Biochemist: The target is the CheW protein from Spirochaetota: MGHNNQYLTFRLEDEQYAVSVYSVREVLEYAPITRLPQTAAYLKGVINLRGVGIPVIDLRTKFGMPEVPVTKDTSIIVLDITGREGLLIIGALADSVQEVIELEARDIEPAPRFGNNLAVEYIQGIGKKDGKFIIILNMDKILSTDDVIDISHLDTQGTQIPISESTT

The starting nanobody, numbered sequentially along its chain, is: EVQLVESGGGVVQPGGSLRLSCAASGSSFTILWAAWYRQAPGKQRELVALINFNGGTESADSVKGRFTISRVNAKDTVYLQMNSLRPEDTALYYCYMEVLRAGKLEKYWGQGTLVTVSS

Folding the sequences together gives this model.
Amino acid sequence: MGHNNQYLTFRLEDEQYAVSVYSVREVLEYAPITRLPQTAAYLKGVINLRGVGIPVIDLRTKFGMPEVPVTKDTSIIVLDITGREGLLIIGALADSVQEVIELEARDIEPAPRFGNNLAVEYIQGIGKKDGKFIIILNMDKILSTDDVIDISHLDTQGTQIPISESTT
Amino acid sequence: EVQLVESGGGVVQPGGSLRLSCAASGSSFTILWAAWYRQAPGKQRELVALINFNGGTESADSVKGRFTISRVNAKDTVYLQMNSLRPEDTALYYCYMEVLRAGKLEKYWGQGTLVTVSS
Repeated sequence: MGHNNQYLTFRLEDEQYAVSVYSVREVLEYAPITRLPQTAAYLKGVINLRGVGIPVIDLRTKFGMPEVPVTKDTSIIVLDITGREGLLIIGALADSVQEVIELEARDIEPAPRFGNNLAVEYIQGIGKKDGKFIIILNMDKILSTDDVIDISHLDTQGTQIPISESTT
Repeated sequence: EVQLVESGGGVVQPGGSLRLSCAASGSSFTILWAAWYRQAPGKQRELVALINFNGGTESADSVKGRFTISRVNAKDTVYLQMNSLRPEDTALYYCYMEVLRAGKLEKYWGQGTLVTVSS
């Protein structure tokens, strides 16, 4: 059956990142995002995916990187996030999407640590391919518990967004 | 470049079944997600079913419980099993794929295969 050794690679700035293919629903070309008032800076807004509102986060902002202009390569990676409170579907902005690769365990170095704790909770490991490092993300940990609660209250998966036309 | 070839359309009686196939061919690509669309005469093209990268599926309400989309990645082929066919399912059925090829997201449509449901 499917093995969790396949990764979708993408770029933020000059660095390569990867997520497990198992977490990826689809990859979209960039589309204008409907902004939501009074939300965290990394939460860019909502897109309409076949009638369902999908919250979109900016990984650059989440990682403390400068924002950049949208380009023809800008993509939205639609992801399944599994947390304590169930499945959450989000979009993540990437500068570009690269390829699907296989990485064996021997090709993955452990995530960096500070003392006994991970330096960055959401880094699963550091992969190597063609002499370059690839930062492997655990998307289930990219959002803090508070972030998941805030996004879950928007409840865009299969539920109508409060921006409906019935604004009486 | 990637080429999509549909097959399996034809004429069938109401209540019958058909299985559509869409085979992708080309060099060095990965199918990210795929879908079947249909267009009846005088109507807009509508989504019938899709299958995501991780194998999740979605179907239009009008076909839920009757149509099943599936994929076999080793063959780069997507299928639509159509059961309990009705006259309103008569349409030209199109395969659609989004693929990752040479670092780019590319979109491909098939030429379509005709399904006719009549007695």

Structural biologist: All structures and outcomes here are computed predictions, plausible but not measured.

Biochemist: What does E58F in CDR2 do?

Structural biologist: It is predicted to bind far worse. The binder's Glu58 forms a salt bridge with the target's Arg50, which a phenyl ring cannot make. Losing it may explain why the variant has no reliable placement.

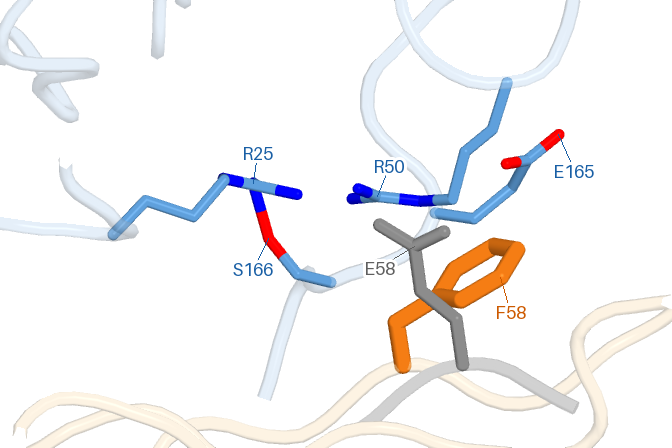
E58F beside the target's Arg25 and Arg50, with the old side chain gray, the new one orange and target residues blue. Throughout, dashed lines are the polar contacts of just the one model drawn; a bond that most other predictions lack is treated as absent in the text.

Biochemist: And N54W+K107R, in CDR2 and CDR3?

Structural biologist: The pair is far inferior by the score. The binder's Asn54 hydrogen-bonds to the target's Asp80 and Val24 backbone, while its Lys107 pairs with the target's Glu29. The variant's pose is uncertain. Arginine keeps the charge, so bulky tryptophan is the likelier culprit, though neither mutation is isolated.

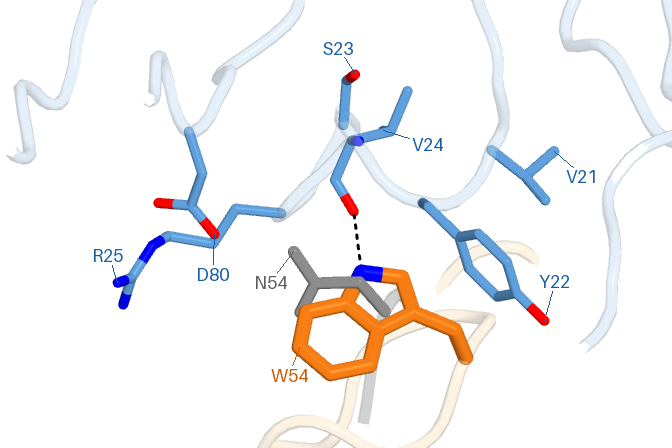
N54W near the target's Tyr22, Val24 and Asp80.

Biochemist: How about F53W+L100F, in those same loops?

Structural biologist: Expect a large drop in affinity. The binder's Phe53 rests against the target's Val21, Val24 and Val100, and its Leu100 against target residues 97 to 99. Either larger ring might crowd its site, but no dependable pose emerges to show it.

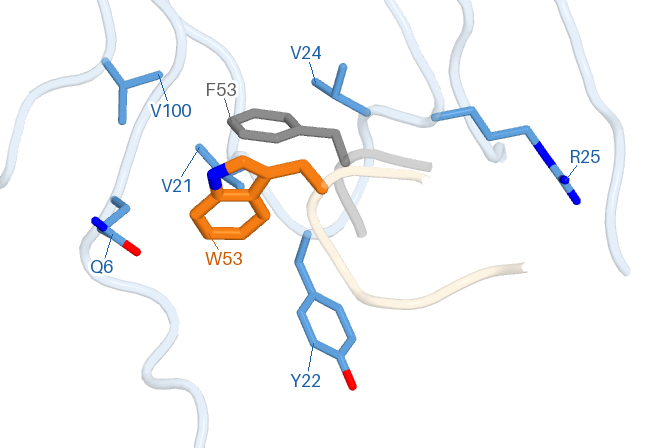
F53W, laid onto the earlier design's pose, near the target's Val21, Val24 and Val100.

Biochemist: What about F53L+L105I?

Structural biologist: It is predicted to bind far better and becomes the baseline. Leu53 keeps the target's Val21 and Val24 and a backbone hydrogen bond to Arg25, giving up Val100. In CDR3, Ile105 retains the target's Val27 and trades Glu29 for Leu28. These aliphatic shapes may fit the hydrophobic patches better, but the credit cannot be divided.

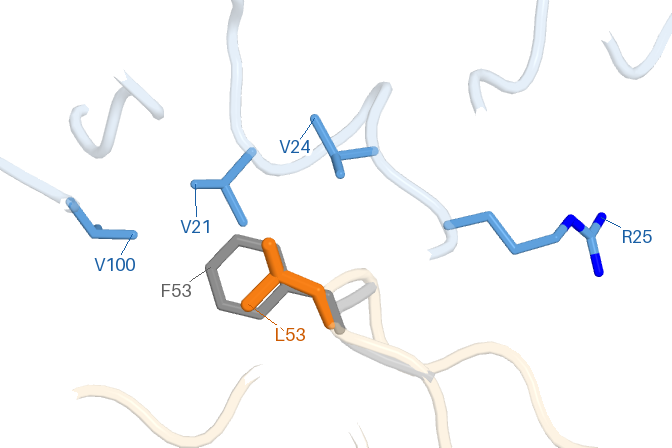
F53L with the target's Val21, Val24, Arg25 and Val100.

Biochemist: What happens with W33Y in CDR1?

Structural biologist: It is superior by the score and is carried forward. In the baseline, Trp33 only grazes the target's Glu26 and Thr168. The smaller tyrosine settles against Glu26, apparently outweighing a lost contact between the binder's Leu100 and the target's Val97.

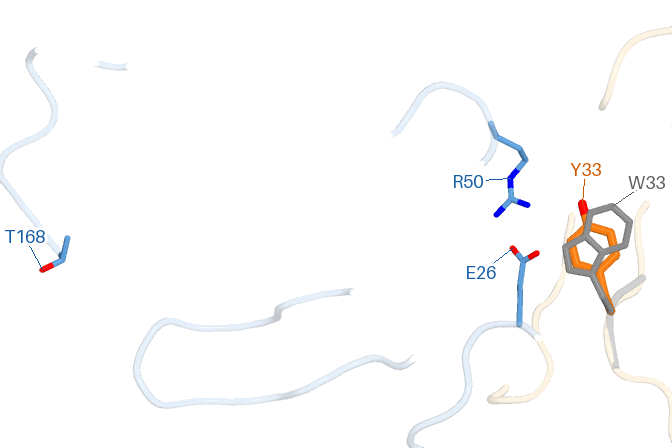
W33Y near the target's Glu26, Arg50 and Thr168.

Biochemist: And L100A+K107H?

Structural biologist: Affinity is expected to fall sharply. Leu100 lies against the target's Gln98 and Glu99, whereas alanine hardly reaches Gln98. His107 still hydrogen-bonds to the target's Glu29, but the salt bridge is gone. Either loss could matter, despite a new contact from the binder's Leu53 to the target's Leu8.

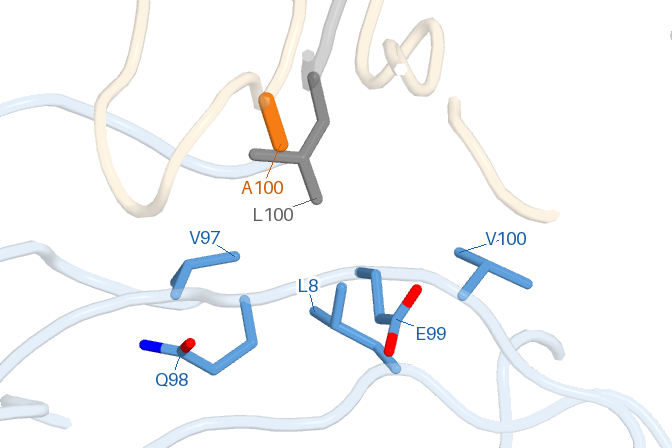
L100A beside the target's Val97, Gln98 and Glu99.

Biochemist: How does G103Y in CDR3 fare?

Structural biologist: It is predicted to bind worse. Gly103 just brushes the target's Val97 and Gln98, and tyrosine adds packing on Gln98, so the contacts don't explain the decline.

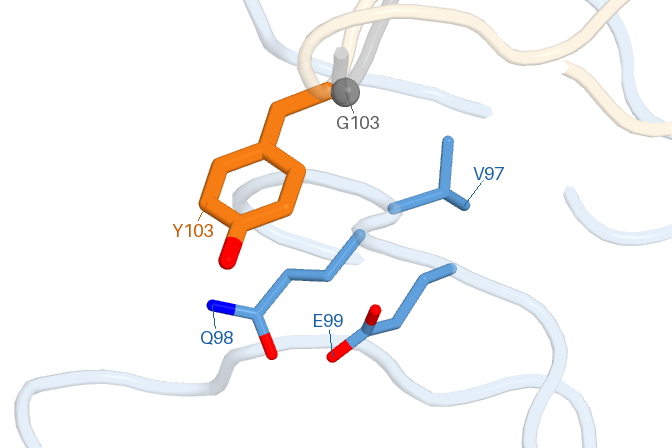
G103Y near the target's Val97, Gln98 and Glu99.

Biochemist: What of N52R+E98R, in CDR2 and CDR3?

Structural biologist: This pair is expected to enhance affinity and becomes the baseline. Asn52 lies against the target's Arg25, and Glu98 scarcely meets its Val27. Both new arginines form salt bridges with the target's Glu26, and Arg98 hydrogen-bonds to the backbone of its Val27 and Thr168. The pose shifts: the binder's Tyr33 gains a hydrogen bond to the target's Arg50, while CDR2 loses two backbone pairings. The gains seem to outweigh the nearby positive charges of the target's Arg25 and Arg50.

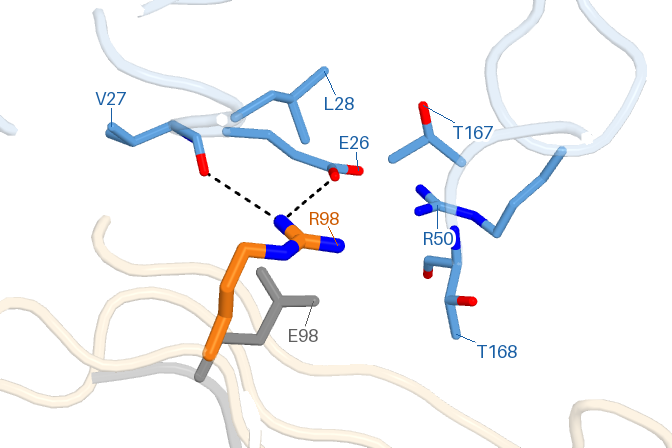
E98R with the target's Glu26, Val27, Arg50 and Thr168.

Biochemist: And L53R+L100P?

Structural biologist: By the score it is far inferior, with no trustworthy pose. Leu53 contacts the target's Val21, and Leu100 its Gln98 and Glu99. Charge on a hydrophobic patch could be responsible, as could proline distorting CDR3.

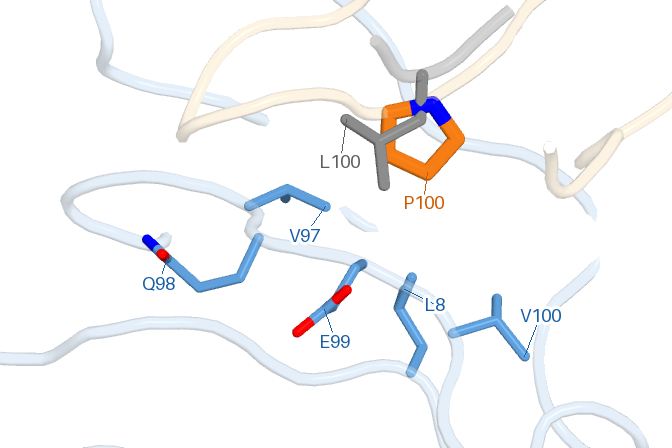
L100P near the target's Val97, Gln98 and Glu99.

Biochemist: What does G103S give?

Structural biologist: Predicted binding is about the same, so glycine stays. Serine turns a glancing contact into packing on the target's Gln98 and a hydrogen bond to its backbone, without evident benefit. A small side chain seems better tolerated here than tyrosine.

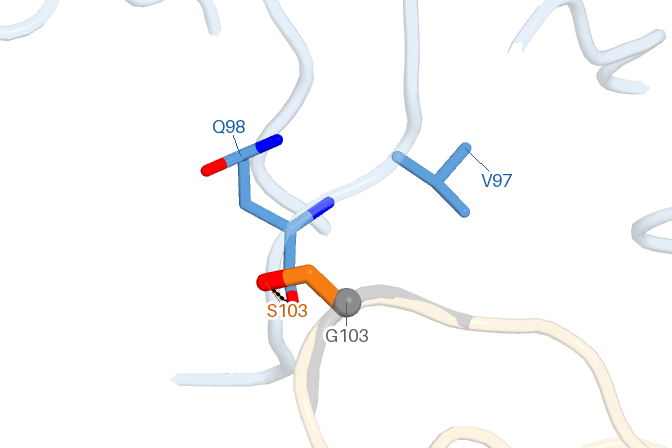
G103S beside the target's Val97 and Gln98.

Biochemist: And next door, K104N?

Structural biologist: It is level by the score and is not kept. Lys104 pairs with the target's Asp73 but also sits near its Lys72. Asparagine only skims Asp73, perhaps shedding attraction and repulsion in equal measure.

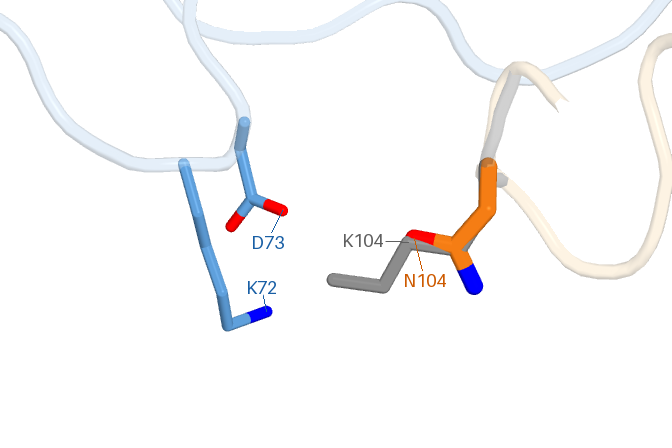
K104N near the target's Lys72 and Asp73.

Biochemist: What about Y96T, at the base of CDR3?

Structural biologist: It is expected to reduce affinity. Tyr96 leans on the target's Thr168, while threonine makes no lasting contact. The binder's Tyr33 also loses the target's Arg50, and its Arg98 loses the bond to the target's Val27, so the ring may support its neighbors.

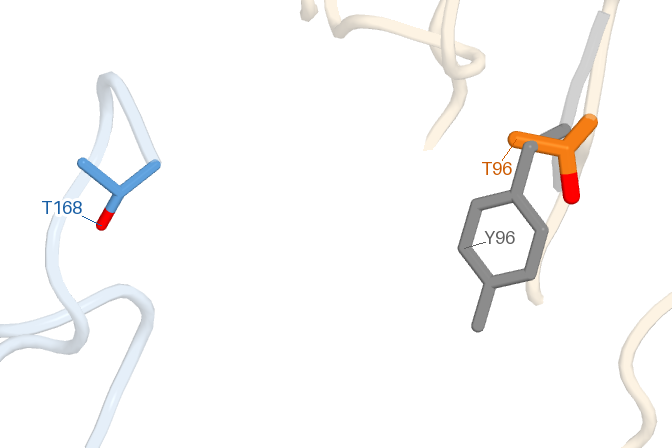
Y96T with the target's Thr168.

Biochemist: How does Y33P+R52T compare?

Structural biologist: Expected affinity is essentially unchanged, and the baseline stands. Both new residues touch the target's Glu26, but the bond from position 33 to its Arg50 goes, as do the salt bridges of the binder's positions 52 and 107. CDR2 regains backbone pairing with the target's Val24 and Arg25, which may compensate, along with reduced charge repulsion.

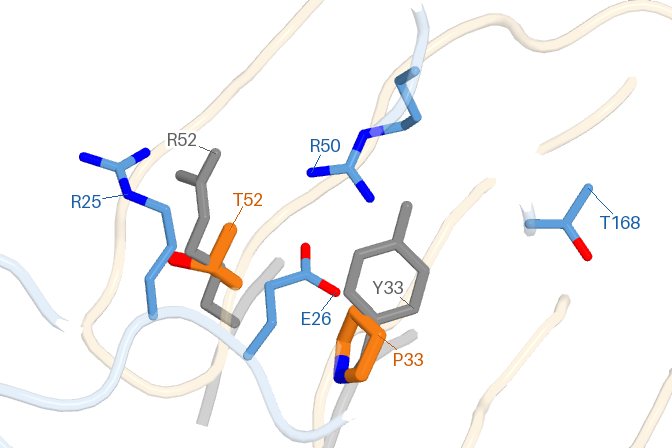
R52T and Y33P near the target's Arg25, Glu26 and Arg50.

Biochemist: And I105A?

Structural biologist: It is predicted to bind far worse and cannot be placed with confidence. Ile105 now covers the target's Val27, Leu28 and Val97, a hydrophobic strand surface that a methyl group is probably too small to cover.

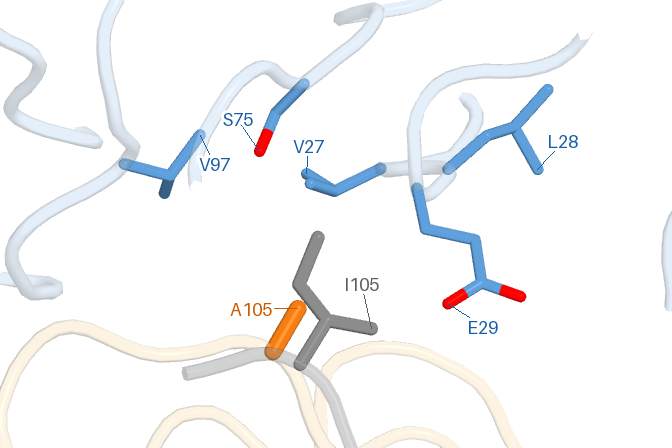
I105A by the target's Val27, Leu28 and Val97.

Biochemist: What about G103S+I105E?

Structural biologist: A large loss of affinity is expected, again with an uncertain pose. G103S alone is neutral, which points to Glu105. It would put a carboxylate on isoleucine's hydrophobic patch, near the target's Glu29.

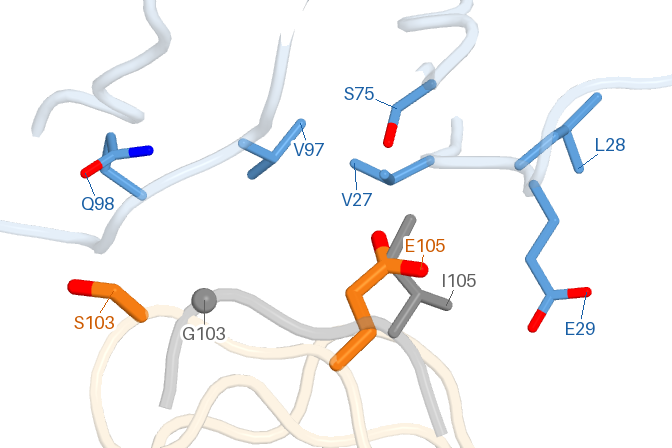
I105E and G103S near the target's Val27, Leu28, Glu29, Val97 and Gln98.

Biochemist: What does the reversion R98E do?

Structural biologist: It is inferior by the score. Glutamate barely reaches the target's Val27, forfeiting the salt bridge to Glu26 and both hydrogen bonds to the target's backbone. Arg52 is still present, so this round shows Arg98 contributing in its own right.

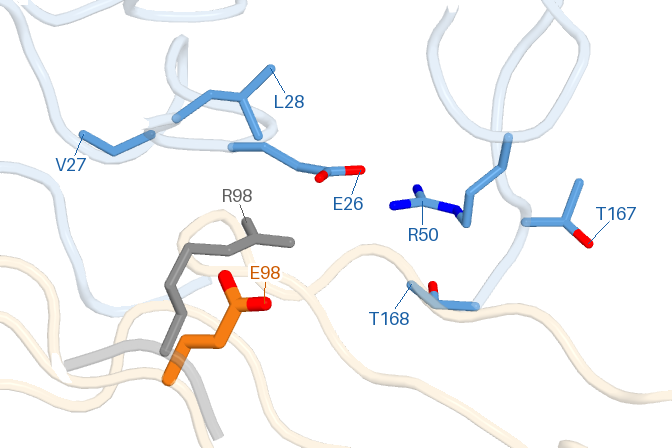
R98E with the target's Glu26, Val27, Arg50 and Thr168.

Biochemist: And Y33L?

Structural biologist: It is predicted to bind better and is kept. Leucine preserves tyrosine's packing on the target's Glu26 but lets go of its Arg50. The binder's Glu58 regains its salt bridge with that arginine, plausibly the better partnership, although it also comes near the like-charged Glu26.

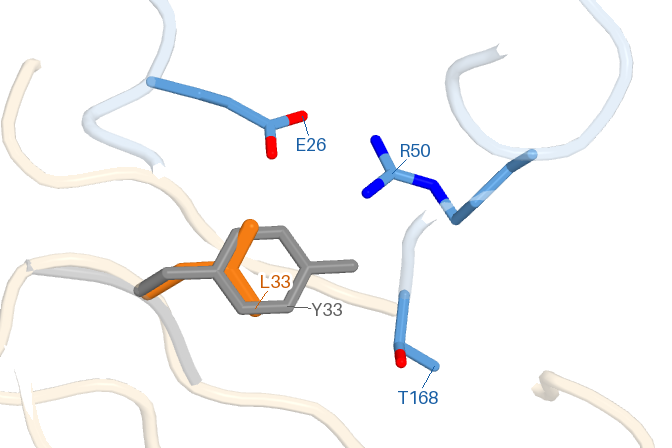
Y33L near the target's Glu26, Arg50 and Thr168.

Biochemist: Which design is best overall?

Structural biologist: That one, carrying W33L+N52R+F53L+E98R+L105I. It has a confidently modelled interface and is predicted to bind far better than the start: EVQLVESGGGVVQPGGSLRLSCAASGSSFTILLAAWYRQAPGKQRELVALIRLNGGTESADSVKGRFTISRVNAKDTVYLQMNSLRPEDTALYYCYMRVLRAGKIEKYWGQGTLVTVSS

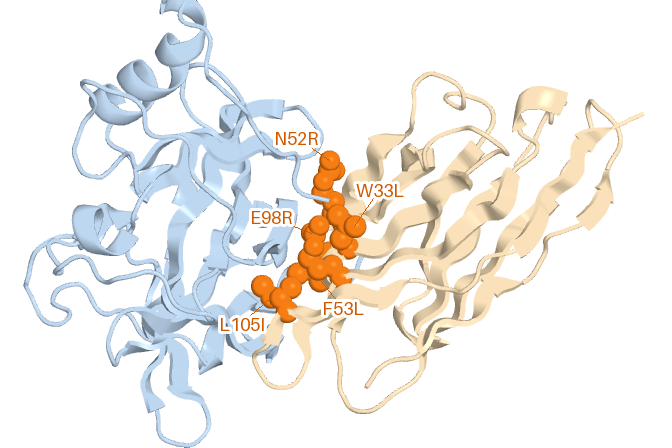
The whole final complex, with the target pale blue, the binder pale orange and side chains that differ from the start as orange spheres.

Biochemist: What does this target want from a binder?

Structural biologist: The predictions favor aliphatic packing combined with matched charges. On the binder, that means isoleucine at 105 over the target's Val27, Leu28 and Val97, and leucine rather than an aromatic ring at 33 against the target's Glu26. It also means arginine at 98 to pair with Glu26, glutamate at 58 for the target's Arg50, and tyrosine retained at 96.

The binder's Leu53, Asn54, Leu100 and Lys107 look worth keeping too, though they change only in paired mutations. Its Arg52 seems less essential, and it tolerates serine at 103 and asparagine at 104. The predictions argue against a tiny or acidic residue at 105, an acid at 98, and an aromatic ring at 58 or 103.